User: The target is a lipase domain-containing protein.

Target sequence: MRPVGKLIAEVLAELTKEGLNPTKLELLGLSLGGQTISFIAKSYQQLTGRNVSKLTGLDPAGPCFRQLGPEDRLTSSDADFVEVIHMNIDGYGMAARMGHVDFYVNGGEFQPGDLYLFPCASLCSHSKVFFLWLSAMKNPDKFVAIKCDSIQQARDAECYDREPRETNLLGPKVNRSVHGIFYLSTTRGYPYYLGTKGLDPAHVAWKHYSELNSRDNEEFHV

Starting minibinder: MRLVALVIRREGRRLTFILYFDDSMIIIRVEFDDDVEDVVRFLQRIFNLASEVFNDSDDDDDVNFRRLARELREVILEFRRNRRRRR

A model of the two together, with the target as the first chain:
Amino acid sequence: MRPVGKLIAEVLAELTKEGLNPTKLELLGLSLGGQTISFIAKSYQQLTGRNVSKLTGLDPAGPCFRQLGPEDRLTSSDADFVEVIHMNIDGYGMAARMGHVDFYVNGGEFQPGDLYLFPCASLCSHSKVFFLWLSAMKNPDKFVAIKCDSIQQARDAECYDREPRETNLLGPKVNRSVHGIFYLSTTRGYPYYLGTKGLDPAHVAWKHYSELNSRDNEEFHV
Amino acid sequence: MRLVALVIRREGRRLTFILYFDDSMIIIRVEFDDDVEDVVRFLQRIFNLASEVFNDSDDDDDVNFRRLARELREVILEFRRNRRRRR
């Protein structure tokens, strides 16, 4: 990954000498690509002295990265702004907060299943992030999320009682001035968004699932 | 992580490059202060070069990356000359 990141950064640095505007340079990476864009941005900064404007990590890969510090993975210092979408944080994705704004979709652990009443498995949950992002690109005002005080609150869908209530938008219209951990609920399938209905906890389809996962997580506090 | 395809979308002076890998994807969005026709050709040539270098090799990424880096230098020098001639 570092060799791929360095080569891409060298191309971008050359383009910057020839008219590329760094304030308009944005990178998005899916899974392993979500960690690779970090290495691109780090190398780009060393080569040019300039920051990439925005990084977007779509369920950045967790395996091999969970134990690593900010120098070796996606972190908010990698660009002027970093947005991260979490979909399968205990499987293919990574649980840690990595950006200025981190969205934990349906709590970030597993996504609603396409069949029956069961959630998607890890690969299914991880794979949905691309279509969620595509929907956010086409519907930039519809992915309304609520700020949480912790990742655990997001896992448990318990952010609705927070005072003051702050919101953000997952996607291209994300408010770069409102940082933190965010939760949003989705529909089971495309186009996924609930709009402002997602601000009402009565429309949270996965509240019971999040509560069951919270009990499992509470066993680690013993 | 093997590069499978490159898609370039142009909207005036804005380019979007979609790098498809066998196990991931990277999208790069850029905007230039000038015409981008030679930039598109430059990126296409880099992709073709990378494909040729890695297409005939199974496994020695270090050798392939060193080979690509060497050949990329010539492509960069040609690109610089073409940009400067526009001035």

All structures and outcomes here are computed predictions, not laboratory measurements.

Does L19M+R29D+E31K make this a better or a worse binder?

Model: A worse binder, as predicted. Binder Met19 keeps leucine's contact with target Ile8, and the backbone hydrogen bonds survive. But binder Asp29 puts a negative charge near target Glu26, while binder Lys31 lies against target Lys24. Repulsion between like charges may explain the decline.

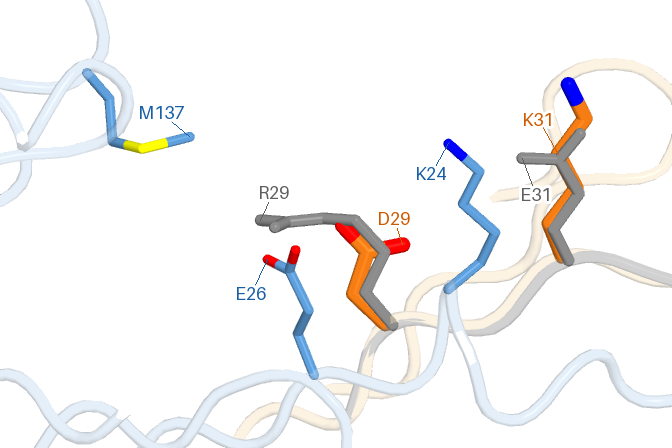
E31K and R29D near target Lys24, Glu26 and Met137, with old side chains gray, new ones orange and target residues blue. Each close-up shows one of several predicted models, with close polar atoms joined by dashes; the text goes by what most predictions agree on, which may be fewer bonds.

User: Would I regret ordering S24N+E31I+I76A?

Model: Probably; predicted binding gets far worse. Binder Asn24 adds a contact with target Gly33, and binder Ile31 and Ala76 still meet target Lys24 and Glu14, respectively. The contacts don't explain the drop, though losing an acid beside that lysine could contribute.

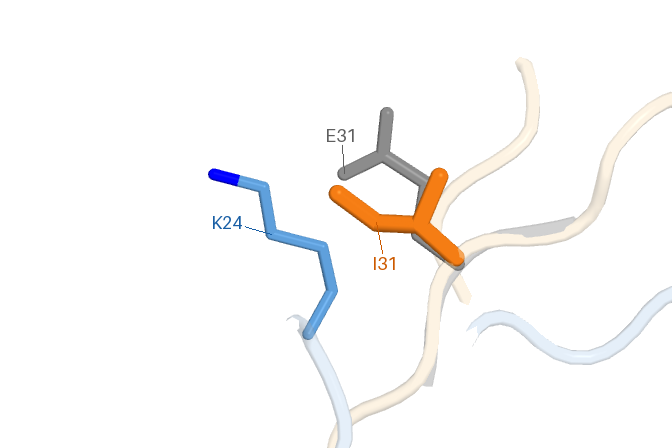
E31I beside target Lys24.

User: Say what M25R+F32I+F65M does to the interaction.

Model: It loosens the modelled interaction. Binder Arg25 loses methionine's contact with target Phe130, and binder Ile32 keeps target Leu20 but gives up Leu15 and Gly19. Binder Met65 additionally reaches target Leu7, apparently too little to offset the lost nonpolar packing.

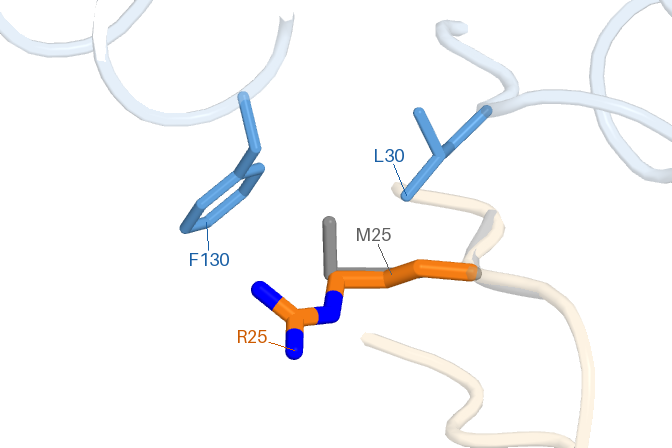
M25R near target Leu30 and Phe130.

User: What's the binding verdict on I27A+E31D+F32L?

Model: Indifferent: no real change is predicted, so the baseline stays. Binder Ala27 still pairs with target Leu28 through the backbone, and binder Asp31 keeps an acid beside target Lys24. Binder Leu32 loses target Leu15 and Gly19 just as isoleucine does, so that loss can be tolerated.

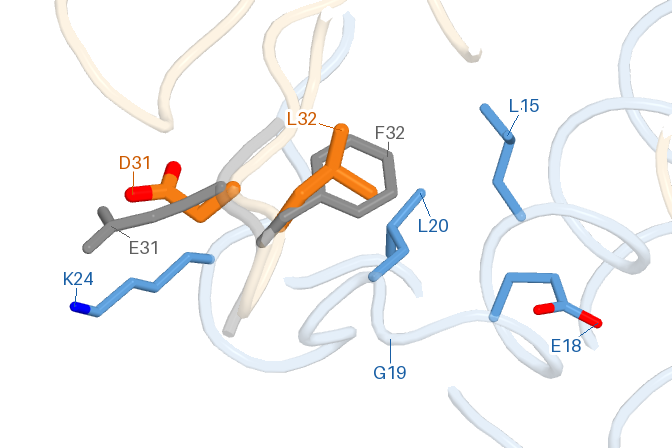
E31D and F32L with target Leu15, Gly19, Leu20 and Lys24.

User: Which binds more tightly, R29Q+V39F+L43D or the baseline?

Model: The baseline, by a large predicted margin. Binder Gln29 keeps its backbone bond to target Glu26, but binder positions 39 and 79 lose target Leu15. Binder Asp43 replaces a leucine that grazes target Val11 and Leu15, and a charge is probably costly in such oily surroundings.

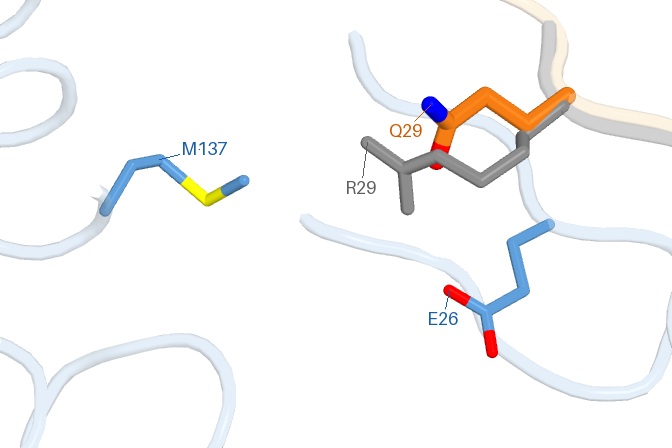
R29Q near target Glu26 and Met137.

User: Will F32E+V39T+F42M let the binder engage the target more strongly?

Model: No, far less strongly in the prediction. Binder Met42 holds on to target Leu15, but binder Glu32 and Thr39 only brush target Leu20 and Leu15, respectively. Backbone bonds to target Gly19 and Asn21 vanish too, suggesting that nonpolar packing helps seat this end of the binder's strand.

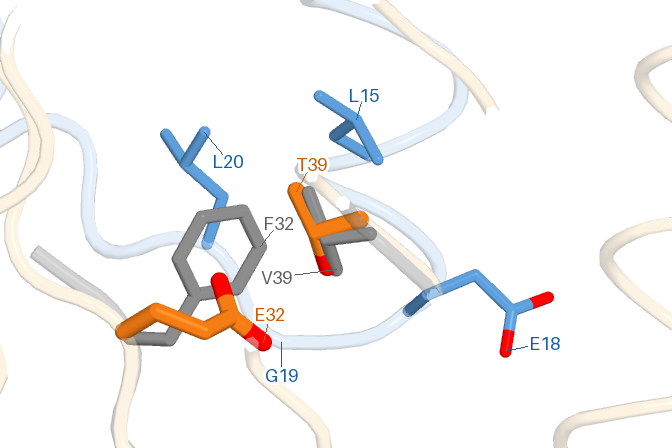
F32E and V39T with target Leu15, Gly19 and Leu20.

User: Is the L19Y+E31R+F32Y mutant a better or a worse binder?

Model: A far worse one, by prediction. Binder Tyr19 loses target Ile8, and binder Arg31 brings positive charge to target Lys24. Binder Tyr32 retains phenylalanine's contacts, though its hydroxyl may be awkward to bury. Any of these could be responsible.

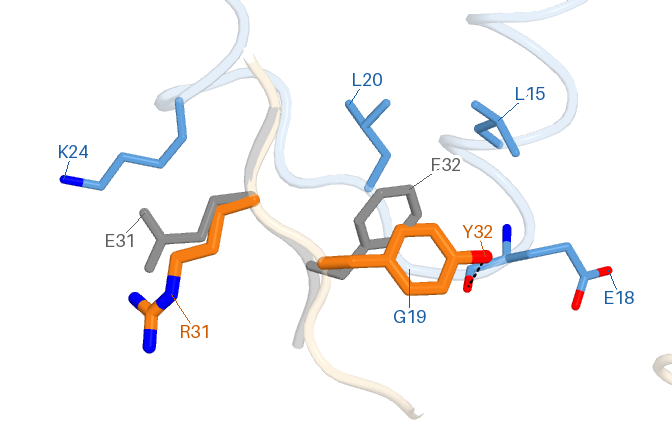
F32Y and E31R with target Leu15, Gly19, Leu20 and Lys24.

User: Is I27T+V30G+D33S something I'd regret ordering?

Model: No, it improves predicted binding and becomes the baseline. Binder Thr27 and Ser33 preserve backbone bonds to target Leu28 and Gly19, while binder Gly30 gives up most of valine's contact with target Leu20. Binder Ile26 gains target Ile40, but that also happens in poorer mutants, so the contacts leave the improvement unexplained.

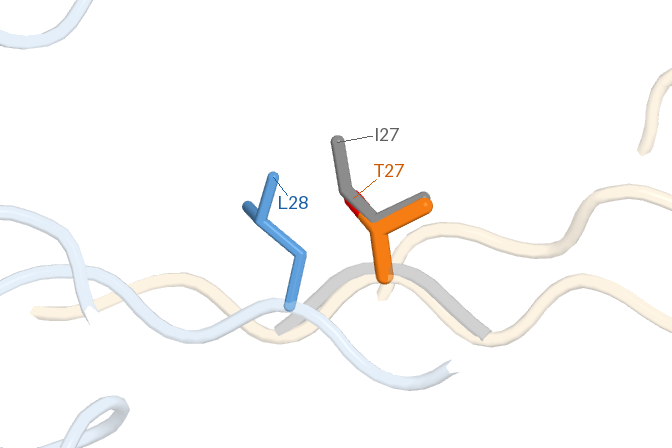
I27T beside target Leu28.

User: What does I28R+E31Q+S33P do to the interaction?

Model: It is predicted to loosen it greatly, with no reliable placement of the binder. In the baseline, binder Ile28 rests on target Leu27, binder Glu31 forms a salt bridge with target Lys24, and binder Ser33 bonds to the backbone of target Gly19. Each change could interfere: arginine adds charge at a nonpolar contact, glutamine removes the acid, and proline lacks a backbone hydrogen bond donor.

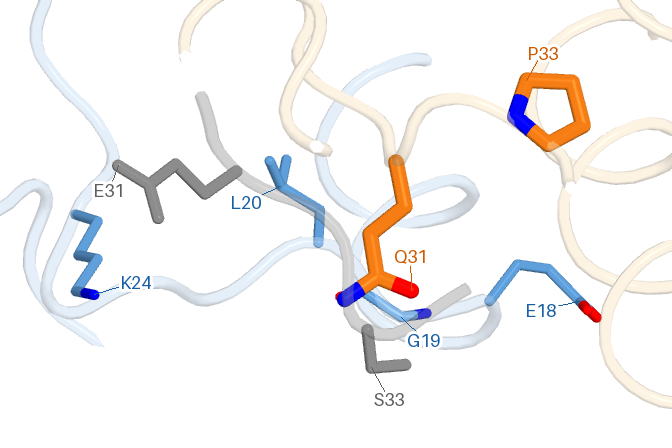
E31Q and S33P laid onto the earlier design's pose, with target Gly19, Leu20 and Lys24.

User: What's the verdict on M25N+I76W+R80K?

Model: Unfavorable: weaker predicted binding. Binder Asn25 loses target Phe130, as arginine does there. Binder Trp76 gains a hydrogen bond to target Glu14, but binder Lys80 drops the salt bridge to that same residue. The losses seem to outweigh the gain.

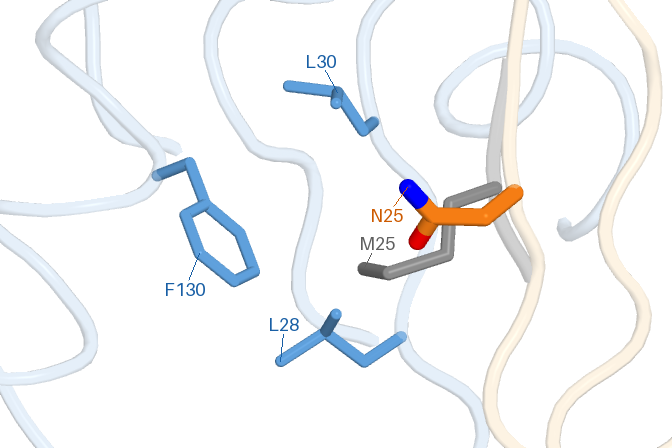
M25N near target Leu28, Leu30 and Phe130.

User: Compare D23R+E31K+F79Y with the baseline: which binds more tightly?

Model: The baseline is expected to, by far. The binder shifts position: its Lys31 loses target Asn21 and Lys24, and its Tyr79 loses target Glu14, Leu15 and Glu18. Binder position 23 has no lasting contact before or after. Charge reversal beside target Lys24 is again a suspect, though it isn't isolated.

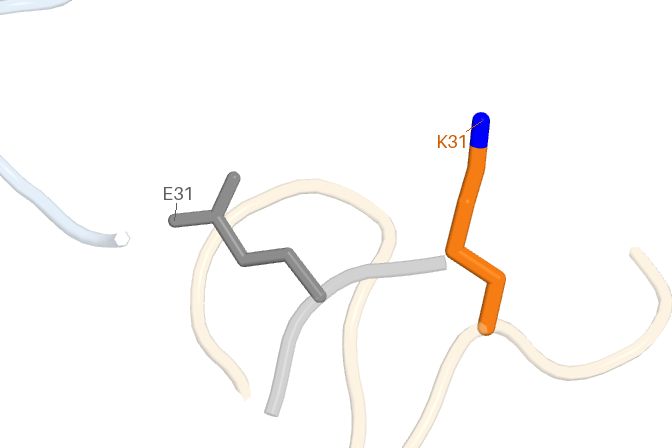
E31K, with the old binder laid onto the new pose and no target residue close enough to draw.

User: Will F42L+I76L+R83K make the binder engage more strongly?

Model: No, about as strongly in the model, so these changes aren't kept. Binder Leu42 only skims target Leu15, while binder Leu76 keeps target Glu14. Binder Lys83 still touches target Glu18, without arginine's hydrogen bond and salt bridge. These positions appear to tolerate similar side chains.

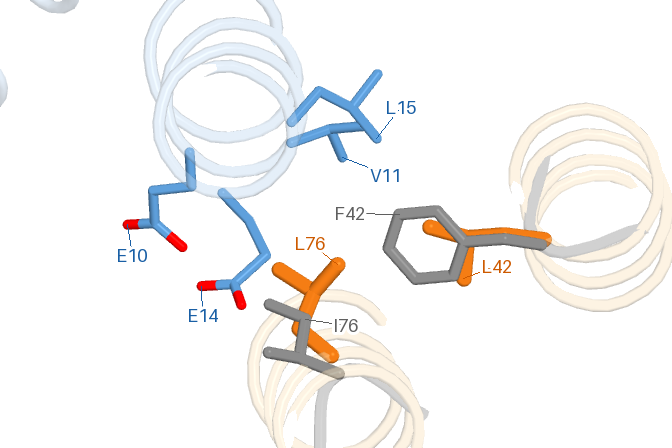
I76L and F42L with target Glu10, Val11, Glu14 and Leu15.

User: Does T27W+F32A+F79N give a better or a worse binder?

Model: A far worse binder, according to the prediction. Binder Trp27 newly reaches target Phe130 and Met137. However, binder Ala32 and Asn79 both lose target Leu15, the asparagine instead hydrogen bonding to target Glu14 and Glu18. Removing both rings probably costs more than the new contacts return.

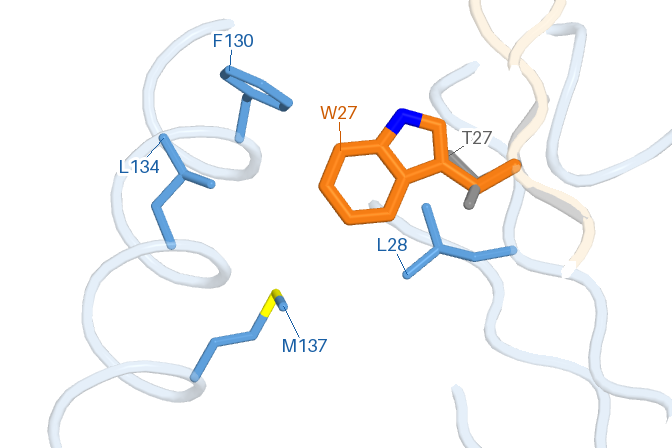
T27W with target Leu28, Phe130, Leu134 and Met137.

User: Binding-wise, would I regret L68A+A69P+L72K?

Model: Probably; modelled binding gets worse. Binder Ala68 and Pro69 leave target Leu7, and binder Lys72 leaves target Val11. Proline may also distort the binder's second helix. New contacts form elsewhere, but packing against target Leu28 and Leu30 thins.

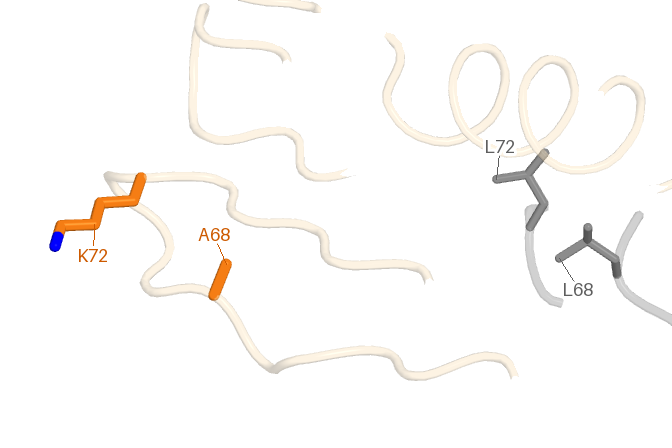
L72K and L68A, with the old binder laid onto the new pose and no target residue near enough to show.

User: Say what I46M+F65Q+L68T does to the interaction.

Model: Nothing notable; the predicted interaction holds and the baseline stays. Binder Gln65 and Thr68 let go of the target's Pro3, Val4 and Leu7 patch, and binder Met46 has only a light hold on target Val11. Binder Phe21 now meets target Val4, and binder Phe47 meets target Ile8 and Val11, which may compensate.

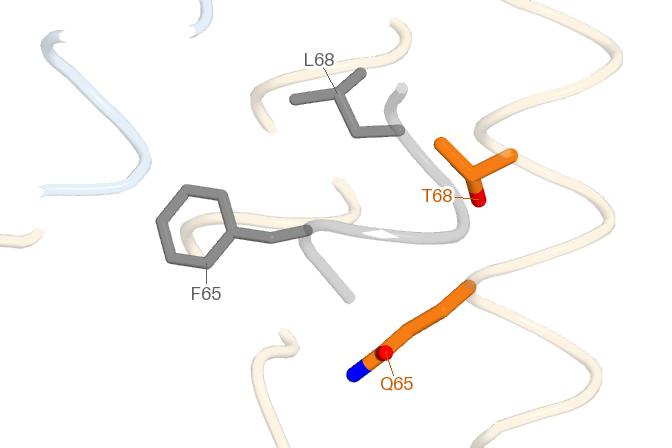
F65Q and L68T, with the old binder laid onto the new pose and no target residue within drawing range.

User: What's the binding verdict on R29Q+L43I+L72P?

Model: Unfavorable: weaker computed binding. Binder Gln29 retains its backbone bond to target Glu26, but binder positions 43, 46 and 72 lose target Val11, although other residues move in. Proline within the binder's helix may be disturbing the packing.

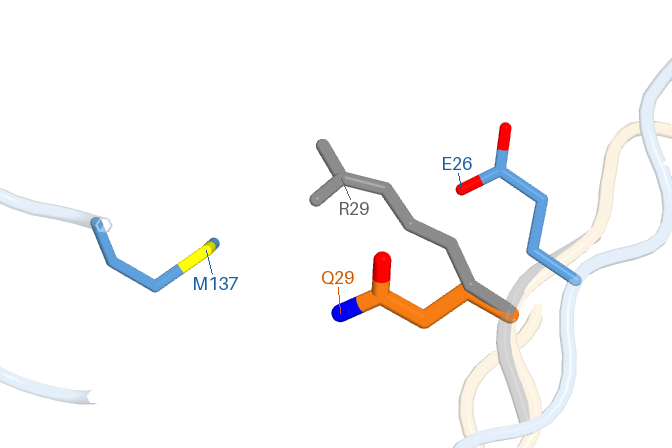
R29Q beside target Glu26 and Met137.

User: Which binds more tightly, the V36I+F65L+I76L mutant or the baseline?

Model: The baseline does, in the prediction. Binder position 36 stays off the interface, binder Leu76 keeps target Glu14, and binder Leu65 retains target Pro3 and Val4 but loses Leu7. The Gln65 mutant loses more there and holds up, so the contacts offer no clear explanation.

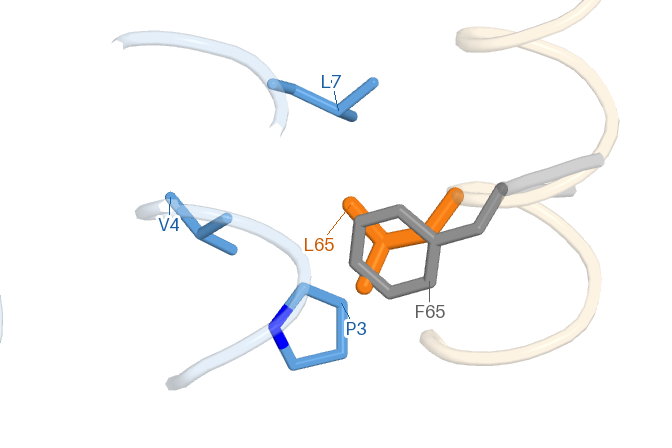
F65L with target Pro3, Val4 and Leu7.

User: Will R29Y+L43F+F65Y let the binder engage the target more strongly?

Model: Yes, more strongly as modelled, and it becomes the baseline. Binder Tyr29 adds packing against target Glu26 to its backbone bond. Binder Phe43 sits against target Val11 and Leu15, which leucine only grazes, while binder Tyr65 keeps target Pro3 and Val4 but loses Leu7. Fuller packing plausibly helps, though no single change can take the credit.

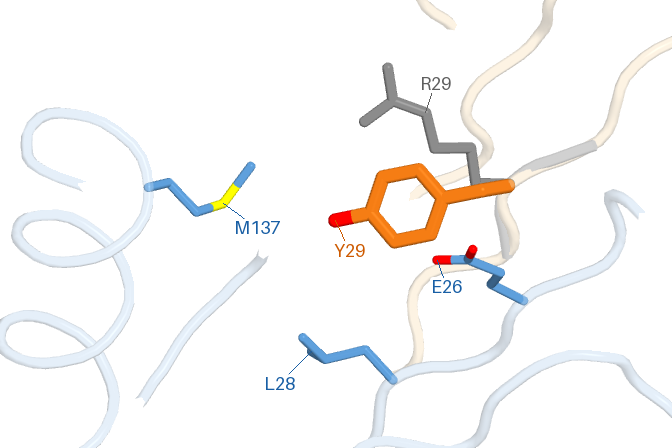
R29Y with target Glu26, Leu28 and Met137.

User: Which design is best overall?

Model: The one carrying I27T+V30G+D33S and R29Y+L43F+F65Y. It is predicted to bind far better than the start, with a confidently modelled interface.

Final sequence: MRLVALVIRREGRRLTFILYFDDSMITIYGEFSDDVEDVVRFFQRIFNLASEVFNDSDDDDDVNYRRLARELREVILEFRRNRRRRR

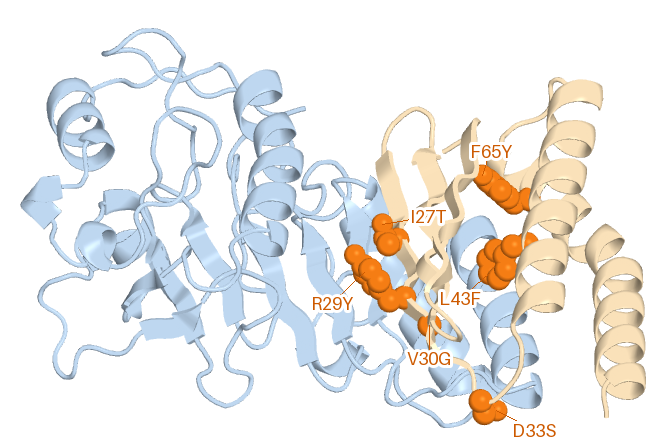
The whole final complex, with the target pale blue, the binder pale orange and side chains that differ from the start as orange spheres.

User: What does this target want from a binder?

Model: The predictions favor a binder strand and adjoining loop whose positions 25, 27, 29, 31 and 33 form backbone bonds with target Leu30, Leu28, Glu26, Asn21 and Gly19. Side chain preferences are inferred from grouped changes. On the binder they point to Met25 reaching target Phe130, nonpolar Ile26 and Ile28, Tyr29 against target Glu26, and an acid at 31 beside target Lys24. Binder position 27 can be small.

They also favor nonpolar cover over target Val11, Leu15 and Leu20, supplied by binder Phe32, Val39, Phe42, Phe43, Ile46 and Phe79. Binder Tyr65, Leu68 and Leu72 extend that cover to target Pro3, Val4 and Leu7, while binder Arg80 and Arg83 meet acidic target Glu14 and Glu18.

On the binder, the predictions argue against an acid at 29, a positive charge at 31, polar replacements at 25, 32, 43 or 79, and proline in the second helix.